User: The target is a HicB-like antitoxin of toxin-antitoxin system domain-containing protein, from Bacteria, and the binder is a nanobody.
Target sequence: MRYLIVIEKTDTGYSAYSPDLSGCVATGATEVEVTQNMQEAIAFHLEGLQLEGLEIPQPSVSSAYVEIAA
Starting nanobody, the first template: QVQLVESGGGSVQAGGSLRLSCAASGRTDSINAYAWFRQAPGKERENVAVIDSSNGRTYYAESVKGRFTISRDNAKNTVYLQMNSLKPEDTAVYYCAAGDRTYYTVYYERFYDYWGQGTQVTVSS

Computed backbone of the complex, before any changes:
Amino acid sequence: MRYLIVIEKTDTGYSAYSPDLSGCVATGATEVEVTQNMQEAIAFHLEGLQLEGLEIPQPSVSSAYVEIAA
Amino acid sequence: QVQLVESGGGSVQAGGSLRLSCAASGRTDSINAYAWFRQAPGKERENVAVIDSSNGRTYYAESVKGRFTISRDNAKNTVYLQMNSLKPEDTAVYYCAAGDRTYYTVYYERFYDYWGQGTQVTVSS
């Protein structure tokens, strides 16, 4: 099962979130680190939903780059 | 460490507005999220609103969406909760919280290590 994550550069490194998983957030000094931290955050988030008997949001978001004429 | 002091609580009639303030001091440069939680008598403490201090994103409990706004003044190290269209169900002790973890689910209090003492909000009909 794969969730899309969005990685943003910040003043102190990187921040990540997933559009399918509201409130699931990670930070890291590098893109690799924030990705690893985000994987742990998602695992924790899904475990919490399961323990509370809540529906697990299924991956439904995709991303694309579009080119714009300068 | 980090210290949080809430202010701005009080009594208001239903439909009214209040603005809560949370002054943060200490080692605040490592804080990744600030949050407001509330606890009504006899109930579990619940998340109300969160602001991510790295990118400014905000998150709200469904019960307050469209009525409450969390914001942050970086120069003053102060987080605000603007509460509009207040209902008697909003009566609670409101707590400011902060966390410096590298990952978290913003809604769960276990991810916030720093807490204020709380400020009472009472909404009468």
Every structure and every verdict on binding here is computed by a model, not measured. Take Y59R + Y103W + Y107F first. What do the old residues do, and how does the design fare?

Expert: Numbering runs straight along each chain. In CDR2, Y59 packs on the target's G23. In CDR3, Y103 packs on the target's A26, E40, A41 and F44, while Y107 packs on S22 and G23 and hydrogen-bonds to S22. The triple swap is predicted to impair binding, so the template stays. The model settles on no reliable placement for the new side chains. F107 has no hydroxyl to hydrogen-bond with, which may be part of the cost, but the three swaps can't be separated.

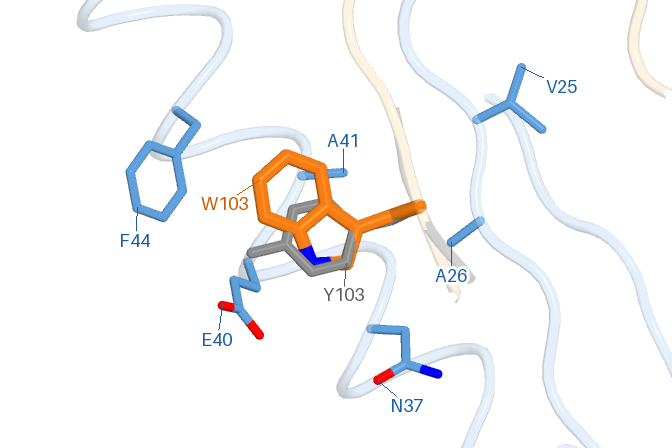
Close-up of Y103W, with the old side chain in gray, the new one in orange and the target's V25, A26, N37, E40, A41 and F44 in blue. Throughout, dashed lines are the polar contacts of just the one model drawn; the description keeps to bonds found in a majority of the models.

User: On the same template, what about S54T + T105G + V106I?

Expert: S54, in CDR2, makes only slight contact with the target's T10 and S15. In CDR3, T105 packs on H45, and V106 packs on G23 and pairs with it backbone to backbone. This design underperforms the template in silico and is dropped. Its pose is too uncertain to read contacts from. One plausible factor is that G105 has no side chain to lay against H45.

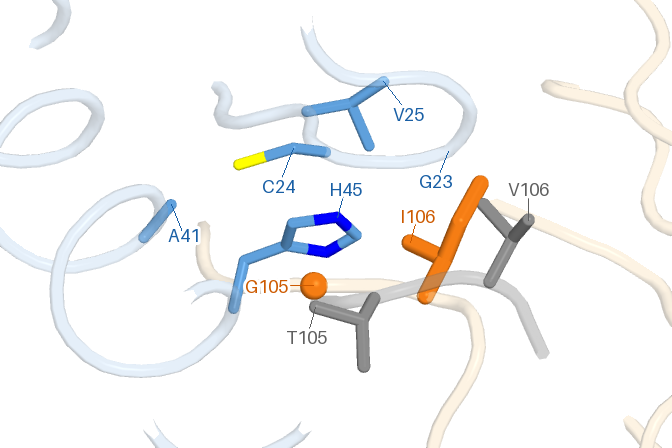
Close-up of T105G and V106I near the target's G23, C24, V25, A41 and H45.

User: Now a single swap, R57F. What is R57 doing in CDR2?

Expert: It forms a salt bridge with the target's E8, and it hydrogen-bonds to and packs on Y17. Predicted affinity is essentially unchanged, and the template stays. F57 packs on the target's V25 instead. Elsewhere, T105 gains F44, and Y107 gains G48 and L49 but loses its hydrogen bond to S22. Perhaps the new nonpolar contacts roughly offset the lost charge pairing.

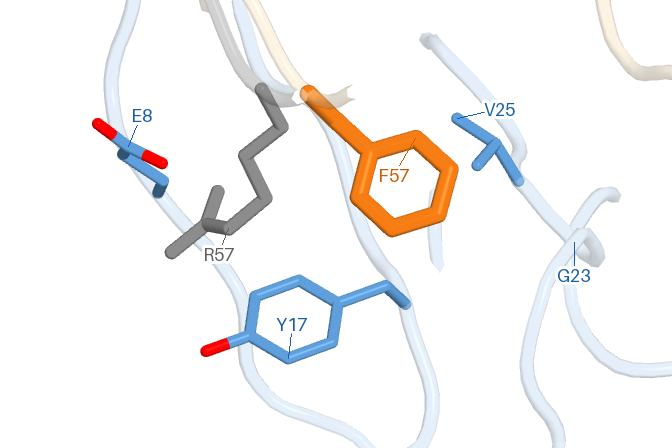
Close-up of R57F near the target's E8, Y17, G23 and V25.

User: Next, three CDR3 swaps: R101S + Y103F + T105V.

Expert: R101 only grazes the target's T27. Y103 packs on A26, E40, A41 and F44, and T105 packs on H45. This design outperforms the template in silico by a wide margin, so all three swaps carry forward. F103 now packs on the target's A26, N37, E40 and A41, and V105 reaches F44 as well as H45. Y107 also hydrogen-bonds to the backbone of S22, while Y108 and R110 pack on F44. More nonpolar surface at 103 and 105 probably suits this patch, though the trio shares the credit.

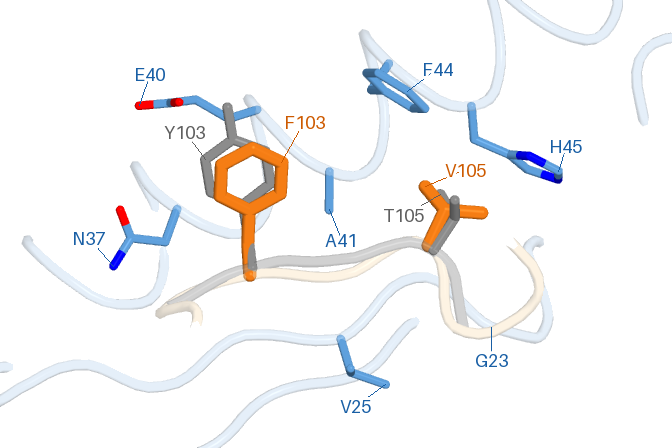
Close-up of Y103F and T105V near the target's G23, V25, N37, E40, A41, F44 and H45.

User: With S101, F103 and V105 in the template, what does S101N + T102I + F111W do?

Expert: S101 lightly touches the target's T27, T102 pairs with T27 backbone to backbone, and F111 packs on F44. Predicted affinity decreases sharply, so none of these swaps is kept. Yet I102 keeps the backbone pairing and adds packing on N37, and W111 still packs on F44. Only N101 loses its already slight contact. The contacts don't explain so large a drop.

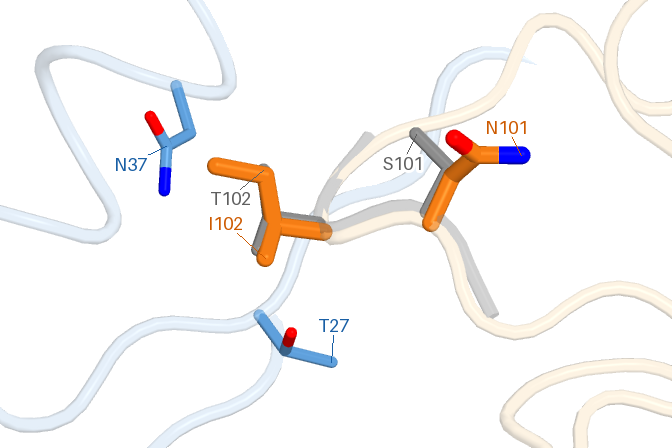
Close-up of S101N and T102I near the target's T27 and N37.

User: And N32H + N55I + Y107D, which spans all three CDRs?

Expert: N32, in CDR1, brushes the target's T27. N55, in CDR2, hydrogen-bonds to E8 and S15. Y107, in CDR3, packs on S22 and G23 and hydrogen-bonds to S22, including its backbone. The combination is predicted to impair binding, and the template holds. H32 does pack on T27, but I55 makes only loose contact and D107 has no lasting one. The lost hydrogen bonds at 55 and 107 are a likely joint cause.

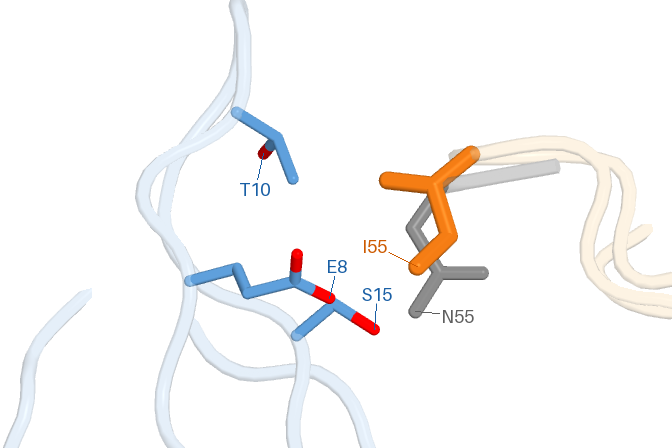
Close-up of N55I near the target's E8, T10 and S15.

User: Try V105N alone. What does V105 touch?

Expert: V105 packs on the target's F44 and H45. With asparagine there, the design falls far behind the template in silico, and V105 stays. N105 hydrogen-bonds to H45 and packs on G23, but its packing on F44 is gone. Y107 also loses its bond to the backbone of S22, although the backbone of T102 gains one to T27. The likely reason is that a polar side chain is a poor match for the nonpolar contact with F44.

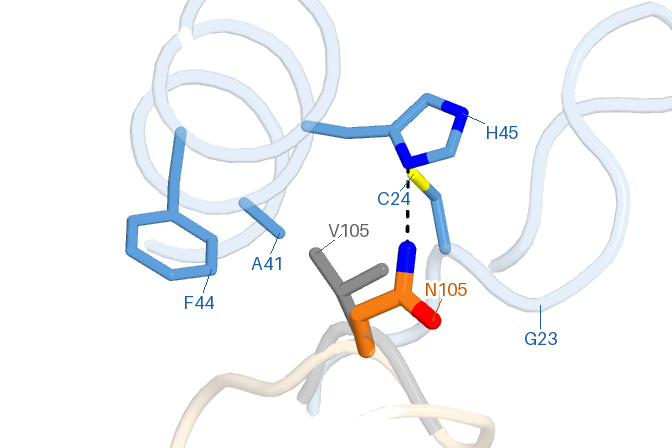
Close-up of V105N near the target's G23, C24, A41, F44 and H45.

User: What about N55D + Y107F + F111I?

Expert: N55 hydrogen-bonds to the target's E8 and S15, Y107 packs on S22 and G23 and hydrogen-bonds to S22, and F111 packs on F44. The design is predicted to bind far more weakly, so the template is unchanged. The new side chains have no trustworthy placement. D55 would bring a negative charge near the negative E8, which may contribute, but nothing here isolates it.

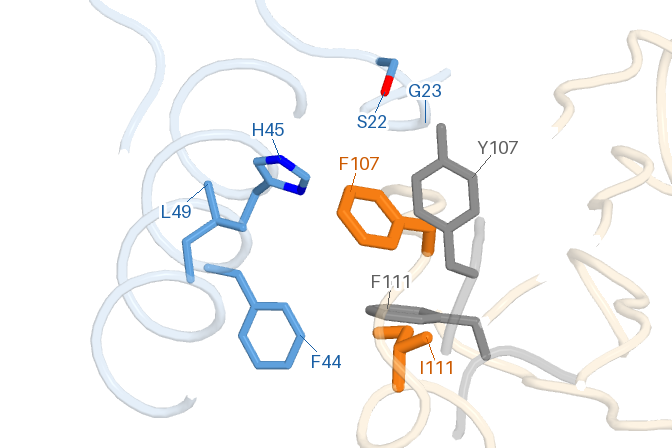
Close-up of Y107F and F111I near the target's S22, G23, F44, H45 and L49.

User: S101G is a small change. Where does it leave the design?

Expert: S101 has only slight contact with the target's T27. Predicted binding holds level, and the template keeps S101. G101 touches T27 just as lightly, while V105 picks up packing on A41. A side chain that does so little at the interface probably has little to lose.

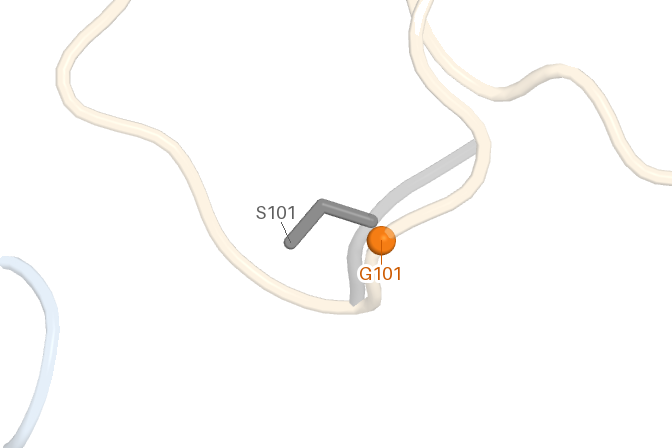
Close-up of S101G, where no target residue is close enough to be drawn.

User: Y108F removes one hydroxyl. What is Y108 touching?

Expert: It packs on the target's F44. The swap is predicted to impair binding, so Y108 remains. F108 packs on F44 too, so the listed contacts don't show why. The only chemical difference is the missing hydroxyl, which suggests that this polar group matters in some way the contacts don't capture.

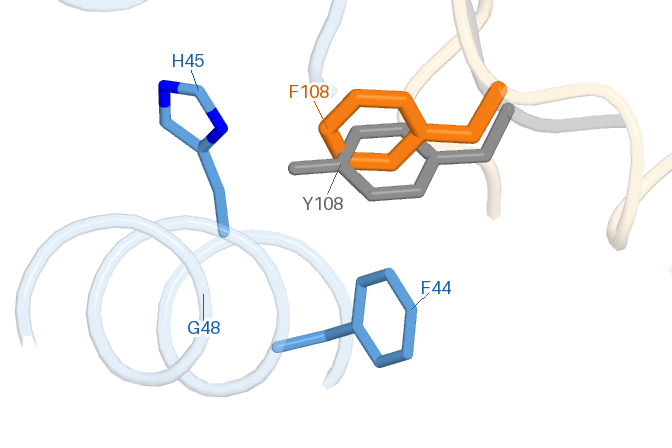
Close-up of Y108F near the target's F44, H45 and G48.

User: Now R57T + T102S + Y104E.

Expert: In this template R57 packs on the target's Y17. T102 pairs with T27 backbone to backbone, and Y104 does the same with V25 while also packing on it. The triple swap underperforms in silico by a large margin and is discarded. No dependable pose emerges. E104 would set a charge against nonpolar V25, a reasonable suspect, but the other two swaps may contribute.

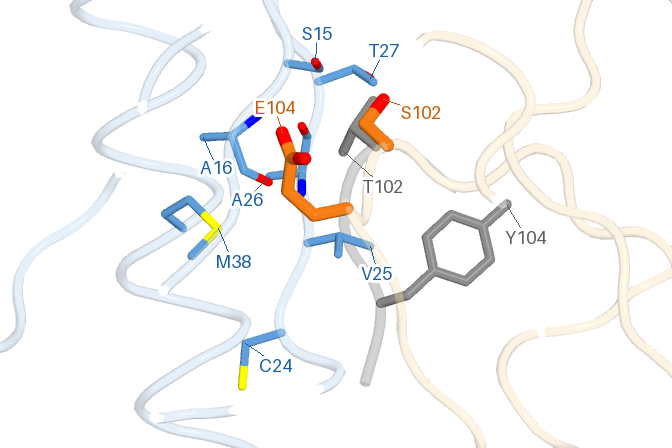
Close-up of T102S and Y104E, laid onto the earlier design's pose, near the target's S15, A16, C24, V25, A26, T27 and M38.

User: Back to CDR2 with a single swap, D52L.

Expert: D52 makes slight contact with the target's V25. Replacing it is predicted to improve binding, and L52 joins the template. L52 now packs on V25. A nonpolar side chain likely suits that valine better than a charged one, and since this swap is tested alone, the predicted gain belongs to it.

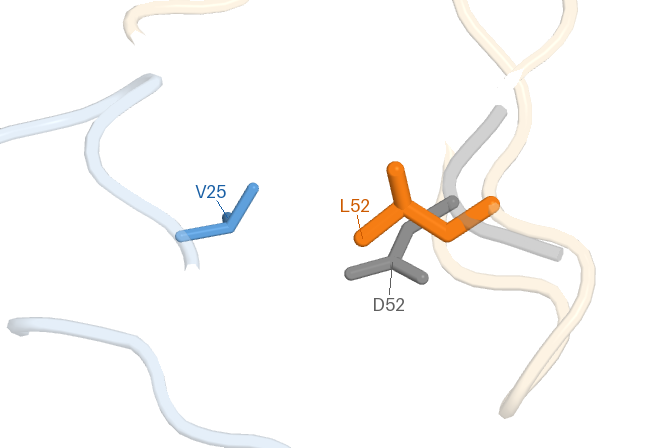
Close-up of D52L near the target's V25.

User: On the template with L52, what does Y59F + S101T + F103L do?

Expert: Y59 packs on the target's G23 and V25, S101 grazes T27, and F103 packs on A26, N37, E40 and A41. Predicted affinity drops a long way, so the template stands. F59 keeps both of its contacts, and T101 loses a slight one. L103 keeps E40 and A41 but no longer packs on A26 or N37. Losing the aromatic ring at 103 is the likeliest cost, though the swaps come together.

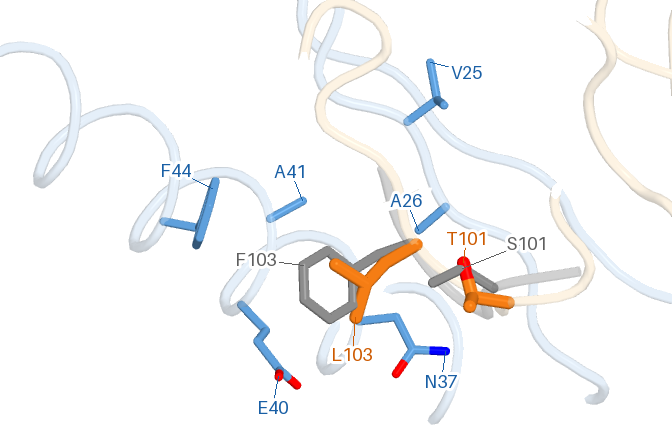
Close-up of S101T and F103L near the target's V25, A26, N37, E40, A41 and F44.

User: F103R tests that position alone. What happens?

Expert: F103 packs on the target's A26, N37, E40 and A41. With arginine, the design is predicted to bind far worse, and F103 stays. R103 has no confident placement, even with the acidic E40 nearby. A charged side chain probably fits poorly where an aromatic ring packs against alanines.

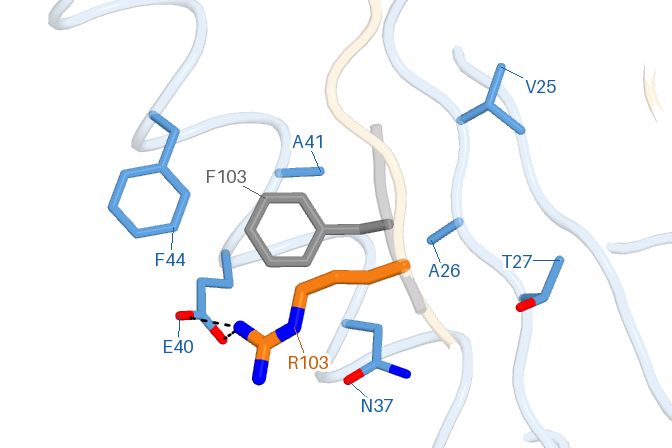
Close-up of F103R near the target's V25, A26, T27, N37, E40, A41 and F44.

User: And S54K + Y59N + Y108F?

Expert: S54 lightly touches the target's T10, S15 and T27, Y59 packs on G23 and V25, and Y108 packs on F44. The design is far weaker than the template in silico, and nothing carries over. Its side chains can't be placed reliably. Y108F already lowers predicted binding by itself on the earlier template, so it may account for part of the drop; the rest is unassigned.

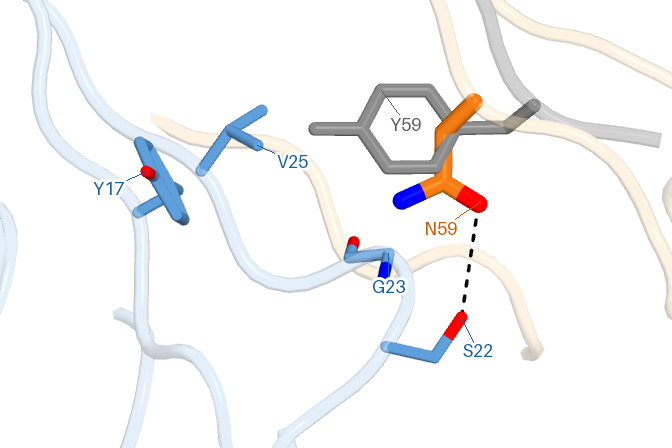
Close-up of Y59N near the target's Y17, S22, G23 and V25.

User: N32T alone, in CDR1?

Expert: N32 just brushes the target's T27. Predicted affinity barely moves, so the template keeps N32. T32 makes no lasting contact, and with so little contact to begin with, little seems to be lost.

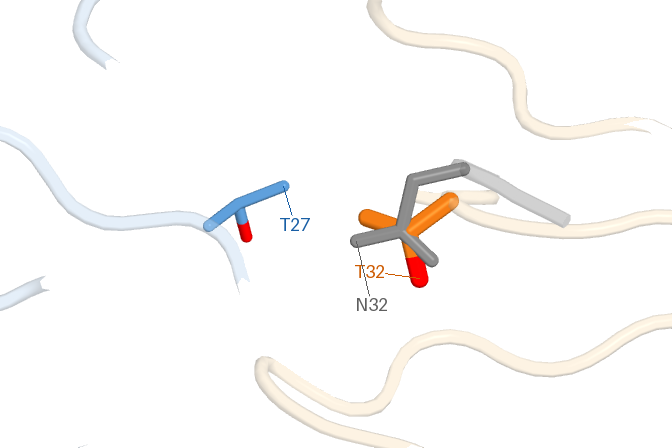
Close-up of N32T near the target's T27.

User: What about T102W + Y104L + V106N along CDR3?

Expert: All three residues pair backbone to backbone with the target: T102 with T27, Y104 with V25 and V106 with G23. Y104 and V106 also pack on their partners. The swaps are predicted to impair binding severely, and the template is kept. The model gives no pose firm enough to say which swap matters or whether the pairing survives.

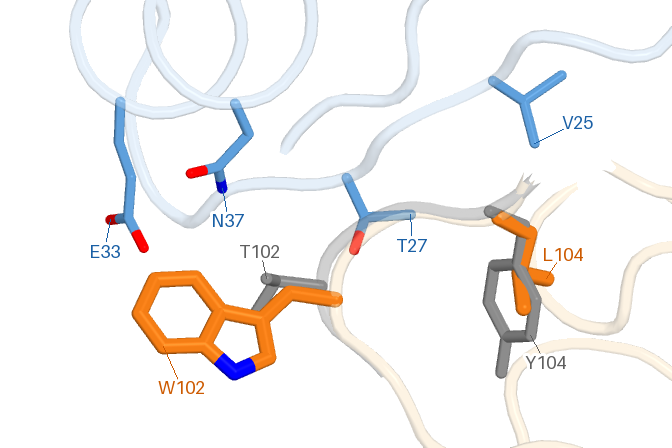
Close-up of T102W and Y104L near the target's V25, T27, E33 and N37.

User: Y108N, then. How does asparagine do there?

Expert: Y108 packs on the target's F44. This design underperforms the template in silico, so Y108 stays. N108 scarcely meets F44. Y107 gains a hydrogen bond to H45 but loses its bonds to S22 and its packing there, while V106 adds packing on V25. The lost aromatic packing on F44 is the likely reason.

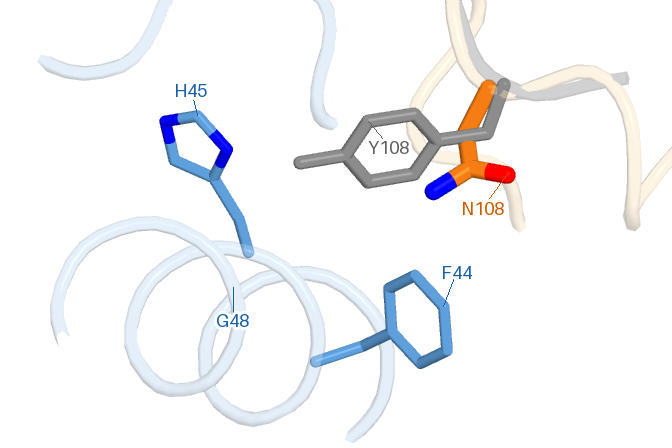
Close-up of Y108N near the target's F44, H45 and G48.

User: Now N32T + Y59V + R110M.

Expert: N32 brushes the target's T27, Y59 packs on G23 and V25, and R110 packs on F44. Together they are predicted to improve binding, and all three enter the template. V59 touches S22, G23 and V25 only lightly, and M110 still packs on F44. N55 gains packing on T10 but loses its bond to S15; Y107 gains packing on H45 but loses its bonds to S22. N32T alone is neutral, so the gain probably involves Y59V, R110M or both. Uncharged M110 may suit F44 better than arginine.

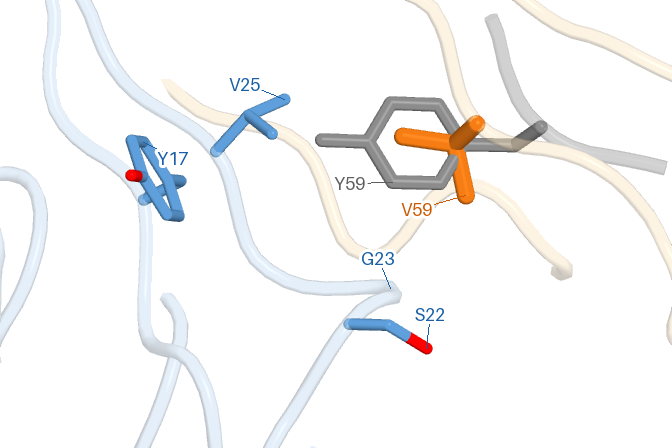
Close-up of Y59V near the target's Y17, S22, G23 and V25.

User: Which design ends up best, and what does this target want from a binder?

Expert: The last one is the overall best, with predicted binding far better than the start. It carries N32T, D52L, Y59V, R101S, Y103F, T105V and R110M.
Final nanobody: QVQLVESGGGSVQAGGSLRLSCAASGRTDSITAYAWFRQAPGKERENVAVILSSNGRTVYAESVKGRFTISRDNAKNTVYLQMNSLKPEDTAVYYCAAGDSTFYVVYYEMFYDYWGQGTQVTVSS

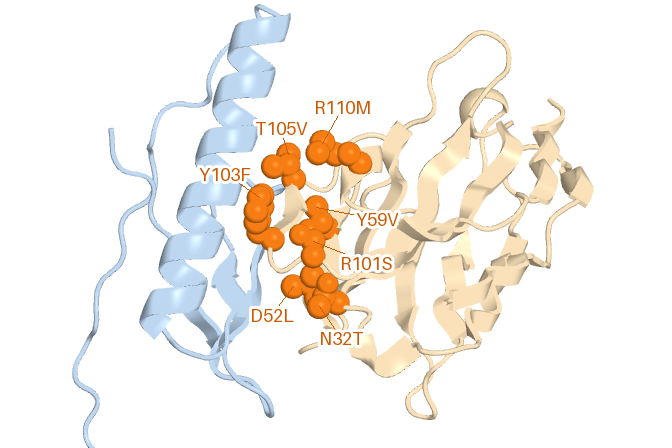
The whole final complex, with the target in pale blue, the nanobody in pale orange and the side chains that differ from the start as orange spheres.

The predictions favor a CDR3 that lies along the target's G23 to T27 stretch, where T102, Y104 and V106 pair through their backbones. Swaps at these positions appear only in weaker groups, so keeping them is the cautious choice, not a proven need.

Between them, the side chains should be mostly nonpolar. Position 103 favors phenylalanine against A26, N37, E40 and A41; arginine fails there on its own, and leucine and tryptophan appear only in weaker groups. Position 105 favors valine against A41, F44 and H45, and asparagine is costly. Y108 is worth keeping, since both phenylalanine and asparagine lower predicted binding. F111 and M110 also pack on F44, though neither is tested alone.

In CDR2, a nonpolar residue at 52 suits V25. N55 and R57 offer polar partners for E8, but the evidence is softer: changes at 55 come only in groups, and R57F alone is neutral on the starting template. Y107 is similar, with every replacement sitting in a weaker group. Positions 32 and 101 tolerate some change, and 59 accepts valine in the best design.

What to avoid, then, is charge at 103, polarity at 105 and the loss of tyrosine at 108.